User: A strand phenylalanine marks this site on a lipocalin-like domain-containing protein, meeting a nanobody through both packing and a backbone hydrogen bond.

The target is: MDVQNISGSYVYRSLLNSPYLGEDFYKLKFGEGLMTITQQENGDFTGDFDMGDNYLMTLEGTVYNDGTNTNFKMRAIGVDTTPTKGWIYDYQGIVVPDWPNGIDQILTVVGSVIRVVDHGISKAGVTATFYMVYRG

The starting nanobody is: QVQLQESGGGLVQAGGSLRLSCAASGRTFDINILAWFRQTPGKEREFVAAIDFILGINLYADSVKGRLTISRGNAKNTVSLQMNVLKPDDTAVYYCAAIVQYKMKDKLYWGQGTQVTVSS

Folding the sequences together gives this model.
């Protein structure tokens, strides 16, 4: 199986897809935290997502090569004993390809995230753009 | 911590106008939406109007469209609700809300409320 291994720890950030340029950039922050990925040889993985303040989620997903991209799909599920109880977020994206002339390039996953179910005051269907940056 | 202070409530005759104001203070940089809700005794709070700073749009409940206008105030993190052609059904306590929405860790802050009474 020739699939890129993405196991490791990542800084996760996501940004709202706002077409309105009139607000400060930092107001676009949708989520942030640390993700840890443990991948099997077949590309399936599990992991953890820690947003601080005991906001924890578990991760399940897969990476696969379609001949053009290394695709990334993931579901984050809230941990019942934390404020994230009942949360579900879905992710889809790609492992960012290296540039031929890039220097010290860092393994990065980029894509779209969606809130799958309502929680708190937020409705299902809200989307954002995410990236995960490898840290070790 | 976000603190909200409403002003501008009172008694008005049907057909009249009022302007409500709400100022947010504290950790306001996380606030995505400033909104007005209203509540009559024995009922749940209902949405009235909001400014969504992320989408750059104003939102209104169907029951108030065309009569109520939300706008940014002159001061930073301040919103106003211009209320025209008021009806007795508009009588309620009006609450300002500061909404940390469009974040995974969402949060909602409420003001103390201001009474609006519309007499026949």
């Amino acid at each position: 199986m020739d699939v890129q291994n993405i196991s490791g720890s990542y800084v996760y950030r996501s940004l709202l897809n706002s077409p309105y340029l009139g607000e400060d950039f930092y107001k676009l922050k949708f989520g942030e935290g640390l993700m840890t990925i443990t991948q099997q040889e077949n590309g399936d993985f599990t992991g953890d997502f820690d947003m601080g303040d005991n906001y924890l989620m578990t991760l399940e997903g897969t990476v696969y090569n379609d001949g053009t991209n290394t695709n990334f799909k993931m579901r984050a599920i809230g941990v019942d004993t934390t404020p994230t109880k009942g949360w579900i977020y879905d992710y889809q994206g790609i492992v960012v390809p290296d540039w031929p002339n890039g220097i010290d390039q860092i393994l990065t996953v980029v894509g779209s995230v969606i809130r799958v179910v309502d929680h708190g005051i937020s409705k299902a269907g809200v989307t954002a753009t995410f990236y995960m940056v490898y840290r070790g | 911590q976000v603190q909200l202070q409403e002003s501008g409530g009172g008694l008005v005759q049907a057909g009249g106008s009022l302007r409500l104001s709400c100022a947010a203070s504290g950790r306001t940089f996380d606030i995505n939406i400033l909104a007005w809700f209203r509540q009559t005794p024995g009922k749940e709070r209902e949405f009235v109007a909001a400014i969504d700073f992320i989408l750059g749009i104003n939102l209104y409940a169907d029951s108030v469209k065309g009569r109520l206008t939300i706008s940014r105030g002159n001061a930073k993190n301040t919103v106003s609700l211009q209320m025209n052609v008021l009806k007795p059904d508009d009588t309620a306590v009006y609450y300002c809300a500061a909404i940390v929405q469009y974040k995974m860790k969402d949060k909602l802050y409420w003001g103390q409320g201001t009474q609006v009474t519309v007499s026949s």

How do they fit together?

Expert: Numbering each chain sequentially, that is target F30. Binder M104, in CDR3, pairs with its backbone and nestles among target F30, G31, F49, M51 and Y89. CDR1 meets the target helix at Y26 and K27, while CDR2 reaches target L16, S18 and E23. Each swap's effect is inferred from predicted complexes, so structures and outcomes alike are computed, not measured. The reference is the best design so far.

User: Would K107P make the complex more or less stable?

Expert: Less stable, by prediction. Binder K107 only grazes target I121, yet the proline candidate cannot be placed reliably. Proline may distort the CDR3 backbone.

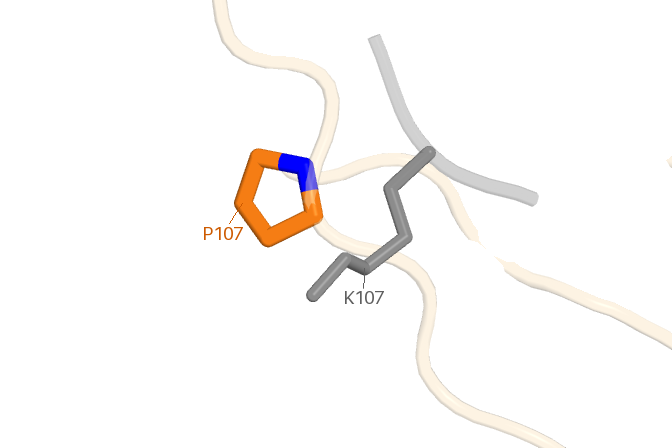
K107P is shown with the old side chain gray and the new orange; target residues, blue elsewhere, are too distant to appear. The close-ups each come from a single predicted structure, whose polar contacts are dashed; the text counts only contacts that most of the models share.

User: Are F53Q and D106N worth keeping?

Expert: No, predicted binding declines. Binder F53 rests against target E23, and binder D106 hydrogen-bonds to target I121 and S122. The new pose is uncertain, and neither swap can be blamed alone.

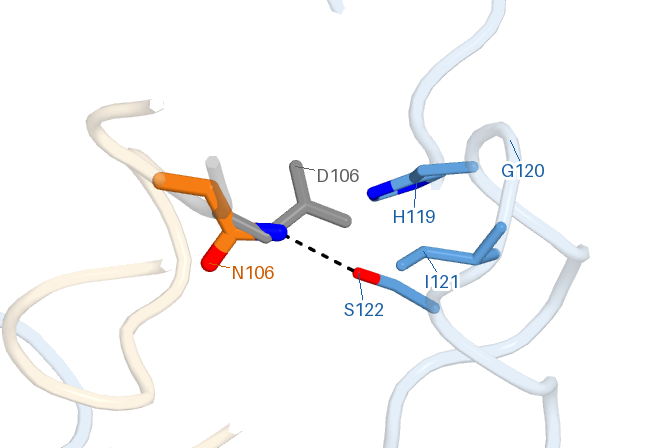
D106N is shown with target H119 through S122.

User: What is expected from K103E with M104Y?

Expert: Probably diminished binding. Binder K103 hydrogen-bonds to target K29 and R115, while M104 occupies the hydrophobic pocket. No dependable pose emerges; charge reversal or a bulky ring could be responsible.

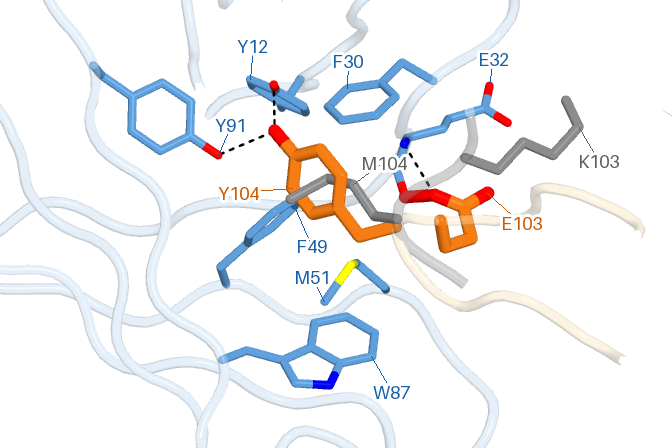
K103E and M104Y appear with target F30, F49 and M51.

User: Would I54V with Y102R stabilize the complex?

Expert: No, it is predicted to be less stable. Both original side chains lie against target L16. Reduced hydrophobic cover might matter, but the candidate's contacts are unresolved.

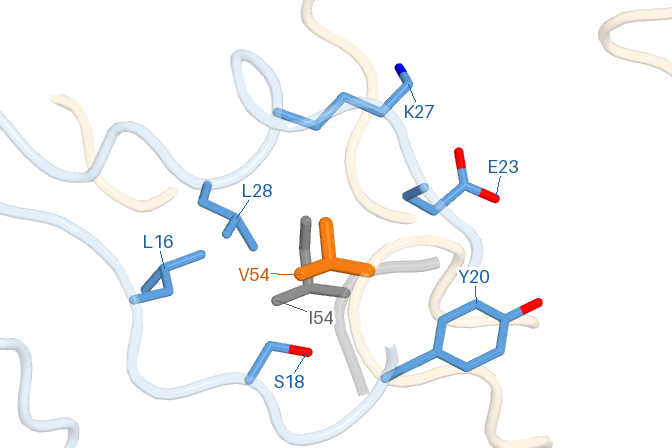
I54V is overlaid on the earlier pose near target L16, S18 and K27.

User: Is D106V worth adopting?

Expert: No, modelled binding declines, and the pose becomes unreliable. Valine cannot reproduce aspartate's side-chain hydrogen bonds to target I121 and S122, which may matter in this CDR3 arrangement.

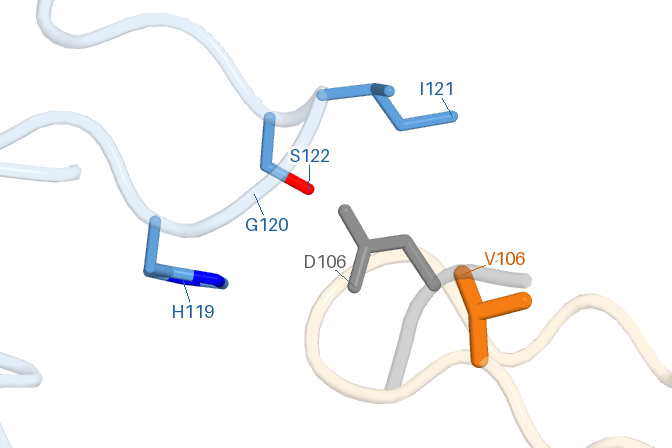
D106V appears beside target I121 and S122.

User: What should L55G with Q101N do?

Expert: Probably improve binding greatly, making this the new reference. Binder Q101 only brushes target I121, whereas the shorter N101 hydrogen-bonds to the backbone of target K29 and F30 and leans on F30. In CDR2, L55 lacks a steady partner, while G55 skims target S18 and Y20. Binder Y102 also shifts from target L16 to D53 and Y55, and binder K103 to the backbone of target M51. CDR3 seems to reseat, though neither swap earns sole credit.

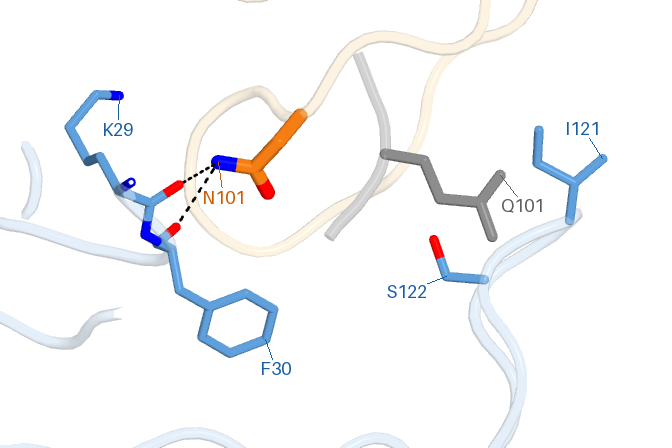
Q101N is shown with target K29, F30 and I121.

User: How stable is the complex with F29Y and D30Y?

Expert: About equally stable in the prediction, so the reference stands. Binder position 29 loosens its hold on target D24, Y26 and K27, while position 30 goes from grazing target K29 to lying against Y26 and K29. These changes may cancel.

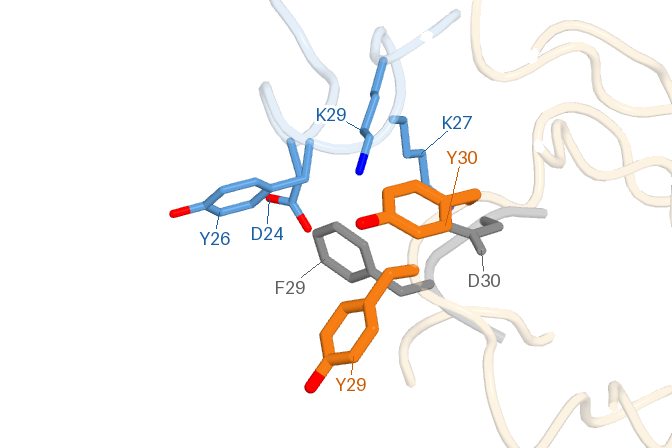
F29Y and D30Y appear with target Y26, K27 and K29.

User: Would F29S with G55L be worth keeping?

Expert: No, predicted binding falls sharply. Serine gives up the ring's packing against target D24 and Y26, and the restored leucine again finds no steady partner. Binder N101 also loses its bond to target K29. Either swap could contribute.

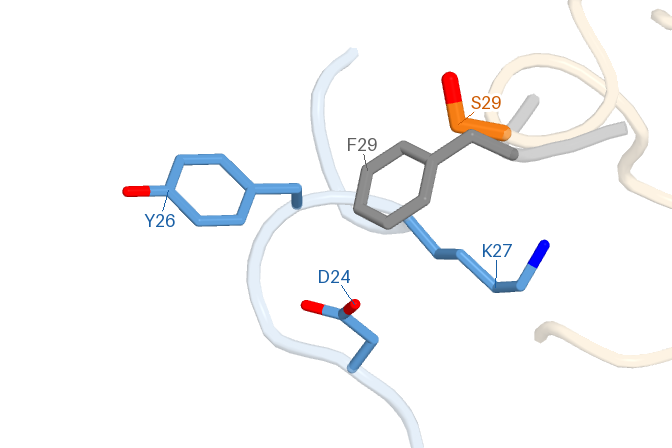
F29S is shown near target D24, Y26 and K27.

User: What is the expected outcome of I54V with D106L?

Expert: Probably improved binding, and both enter the reference. Binder V54 keeps target L16, S18 and K27 but releases L28. Binder L106, like the aspartate, touches target I121 and bonds through its backbone to S122. With aspartate's side-chain bonds already gone, leucine may better suit that nonpolar neighbour. Binder K76 also gains a salt bridge to target D24.

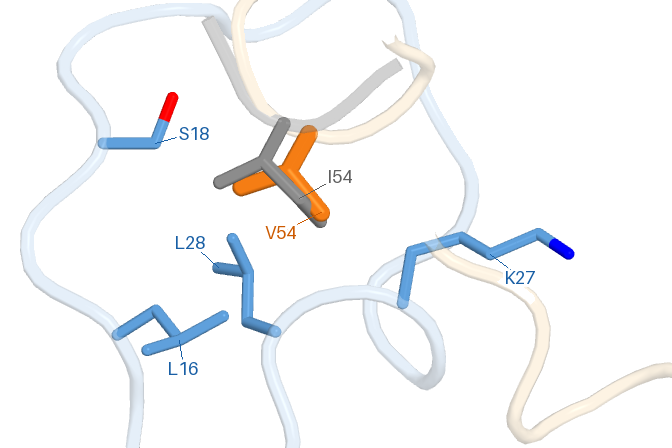
I54V appears with target L16, S18, K27 and L28.

User: Would F53W with V54S raise or lower stability?

Expert: Lower it greatly, by prediction. The binder's ring moves from target E23 to K27, while serine keeps the backbone bond to target S18 but loses valine's packing. Binder N101 also loses both bonds to the target backbone, suggesting effects beyond CDR2.

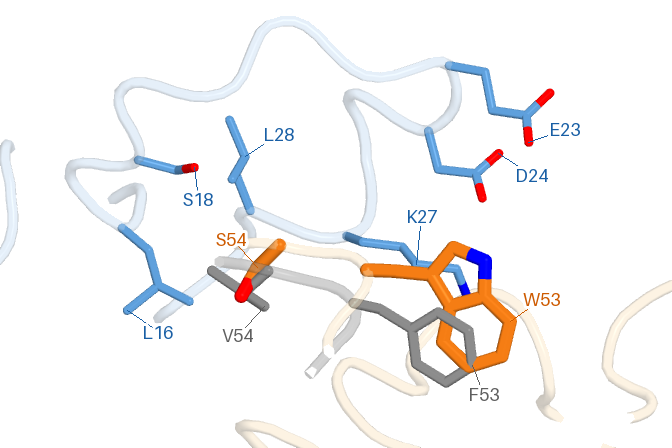
F53W and V54S are shown with target L16, S18, E23 and K27.

User: Is F29Y alone worth adopting?

Expert: Not especially; computed binding hardly changes. Either ring rests on target Y26, and the hydroxyl adds no evident contact.

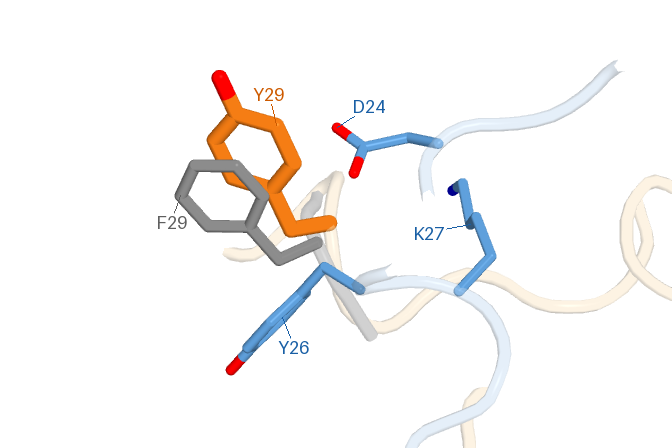
F29Y appears beside target D24, Y26 and K27.

User: What is expected from I31V with G56N?

Expert: Probably diminished binding. Binder position 31 retains its backbone bond to target K27, and N56 presses on target Y20, which glycine only skims. However, binder F53 and K76 lose target E23 and D24 respectively, perhaps because CDR2 shifts.

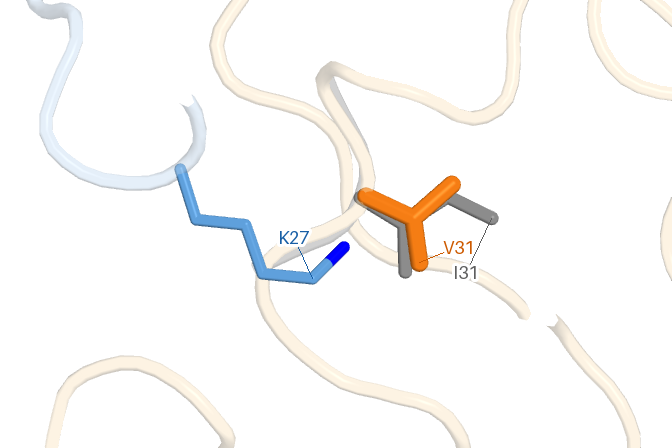
I31V is shown with target K27.

User: How would Y102R with K107R affect stability?

Expert: It is modelled as about equal, so neither is kept. Binder R102 loses tyrosine's contacts with target D53 and Y55, but R107 turns a glancing contact with target Y55 into a hydrogen bond. Binder K103 also gains a salt bridge to target D53, possibly compensating.

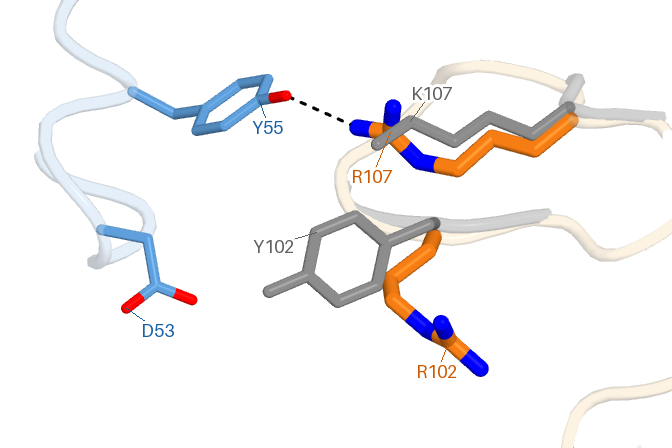
Y102R and K107R appear with target D53 and Y55.

User: Are F53N and M104Y worth keeping?

Expert: No, predicted binding drops steeply, with no trustworthy pose. The swaps replace the ring against target E23 and the methionine beside target F30. Both candidates carrying M104Y fare poorly, hinting that tyrosine fits badly, although neither isolates it.

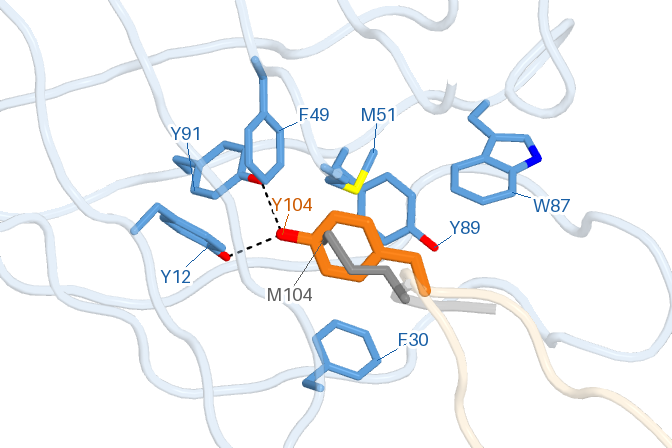
M104Y is shown among target F30, F49, M51 and Y89.

User: What should I31Y with K103S do?

Expert: Probably diminish binding greatly. Binder Y31 loses the backbone bond to target K27, and S103 trades lysine's contacts with target M51, D53 and Y55 for K29, F30 and R115. The whole pose changes, obscuring each swap's share.

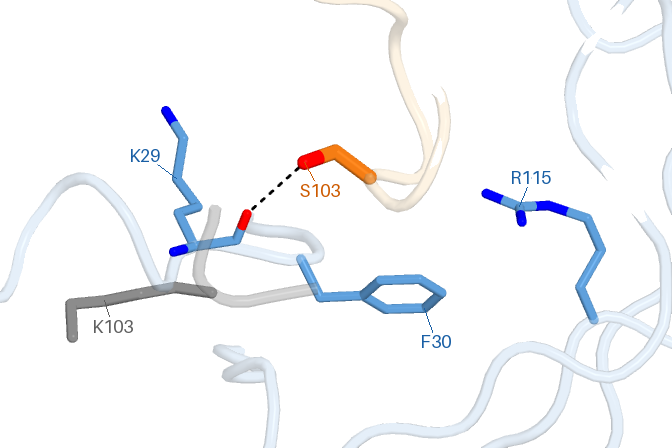
K103S appears near target K29, F30 and R115, with the old binder overlaid on the new pose.

User: Would I31F with L108I make the complex more stable?

Expert: No, less stable as modelled. Binder F31 keeps the bond to target K27, and I108 fits closer against target I121. But binder D30 approaches the like-charged target D24, and binder T28, K76 and N101 each lose a polar contact, which may outweigh that packing.

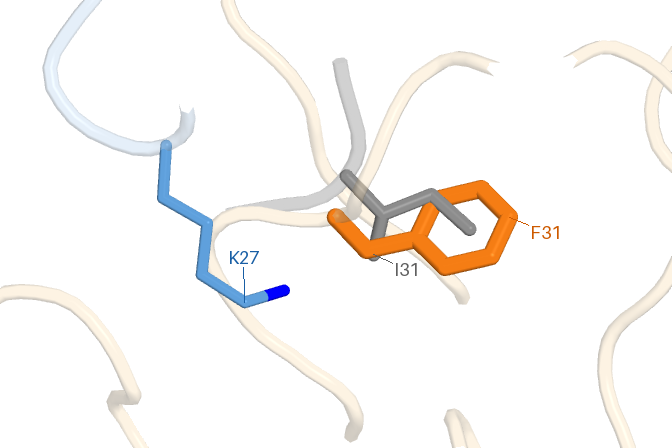
I31F is shown beside target K27.

User: Is G56L worth adopting?

Expert: No, expected binding declines. Leucine makes fuller contact with target Y20, but binder F53 leaves target E23 and binder N101 loses its bond to target F30. As with asparagine, a side chain here may displace the loop.

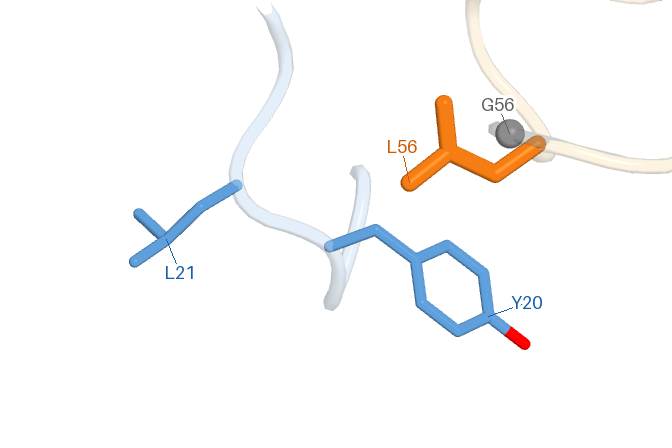
G56L appears with target Y20 and L21.

User: What is the expected outcome of K105Q?

Expert: Probably improved binding, so it joins the reference. Glutamine preserves lysine's packing against target W87 and H119 and adds a hydrogen bond to H119. A neutral amide seems to suit this spot, even though binder K76 loses its salt bridge to target D24.

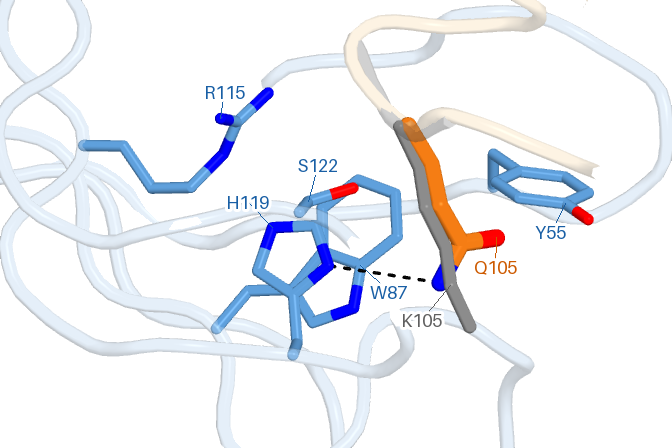
K105Q is shown with target W87, R115 and H119.

User: Which design comes out best, and what does this target want?

Expert: The best carries I54V, L55G, Q101N, K105Q and D106L, and is predicted to bind far better than the start, with a confidently modelled interface: QVQLQESGGGLVQAGGSLRLSCAASGRTFDINILAWFRQTPGKEREFVAAIDFVGGINLYADSVKGRLTISRGNAKNTVSLQMNVLKPDDTAVYYCAAIVNYKMQLKLYWGQGTQVTVSS

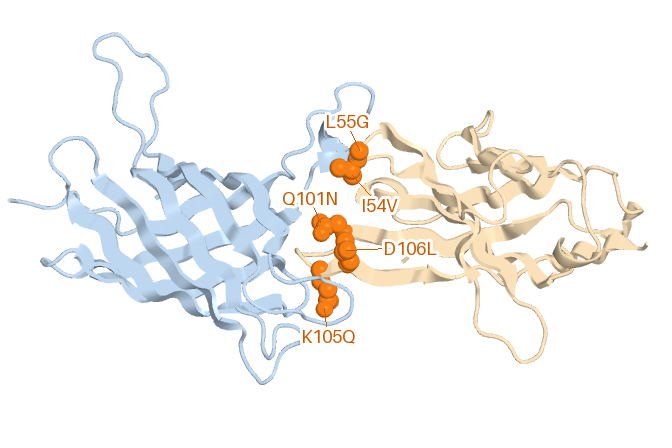
The final complex shows the target pale blue, the binder pale orange and the changed side chains as orange spheres.

The predictions favor an interface carried by binder CDR3: a short amide at 101 for the backbone of target K29 and F30, lysine at 103 along target M51 to Y55, and flexible methionine at 104 in the hydrophobic pocket. Binder Q105 suits target H119 and is the only gain isolated to one swap, while L106 covers target I121.

Around that core, they favor an aromatic ring at binder 29 for target Y26, phenylalanine at binder 53 beside target E23, a small hydrophobic residue at binder 54 for target L16, and glycines at binder 55 and 56. They disfavor leucine at binder 56 and proline at 107. With less certainty, since the swaps come in pairs, they also disfavor rings at binder 31 or 104 and serine at 29, 54 or 103.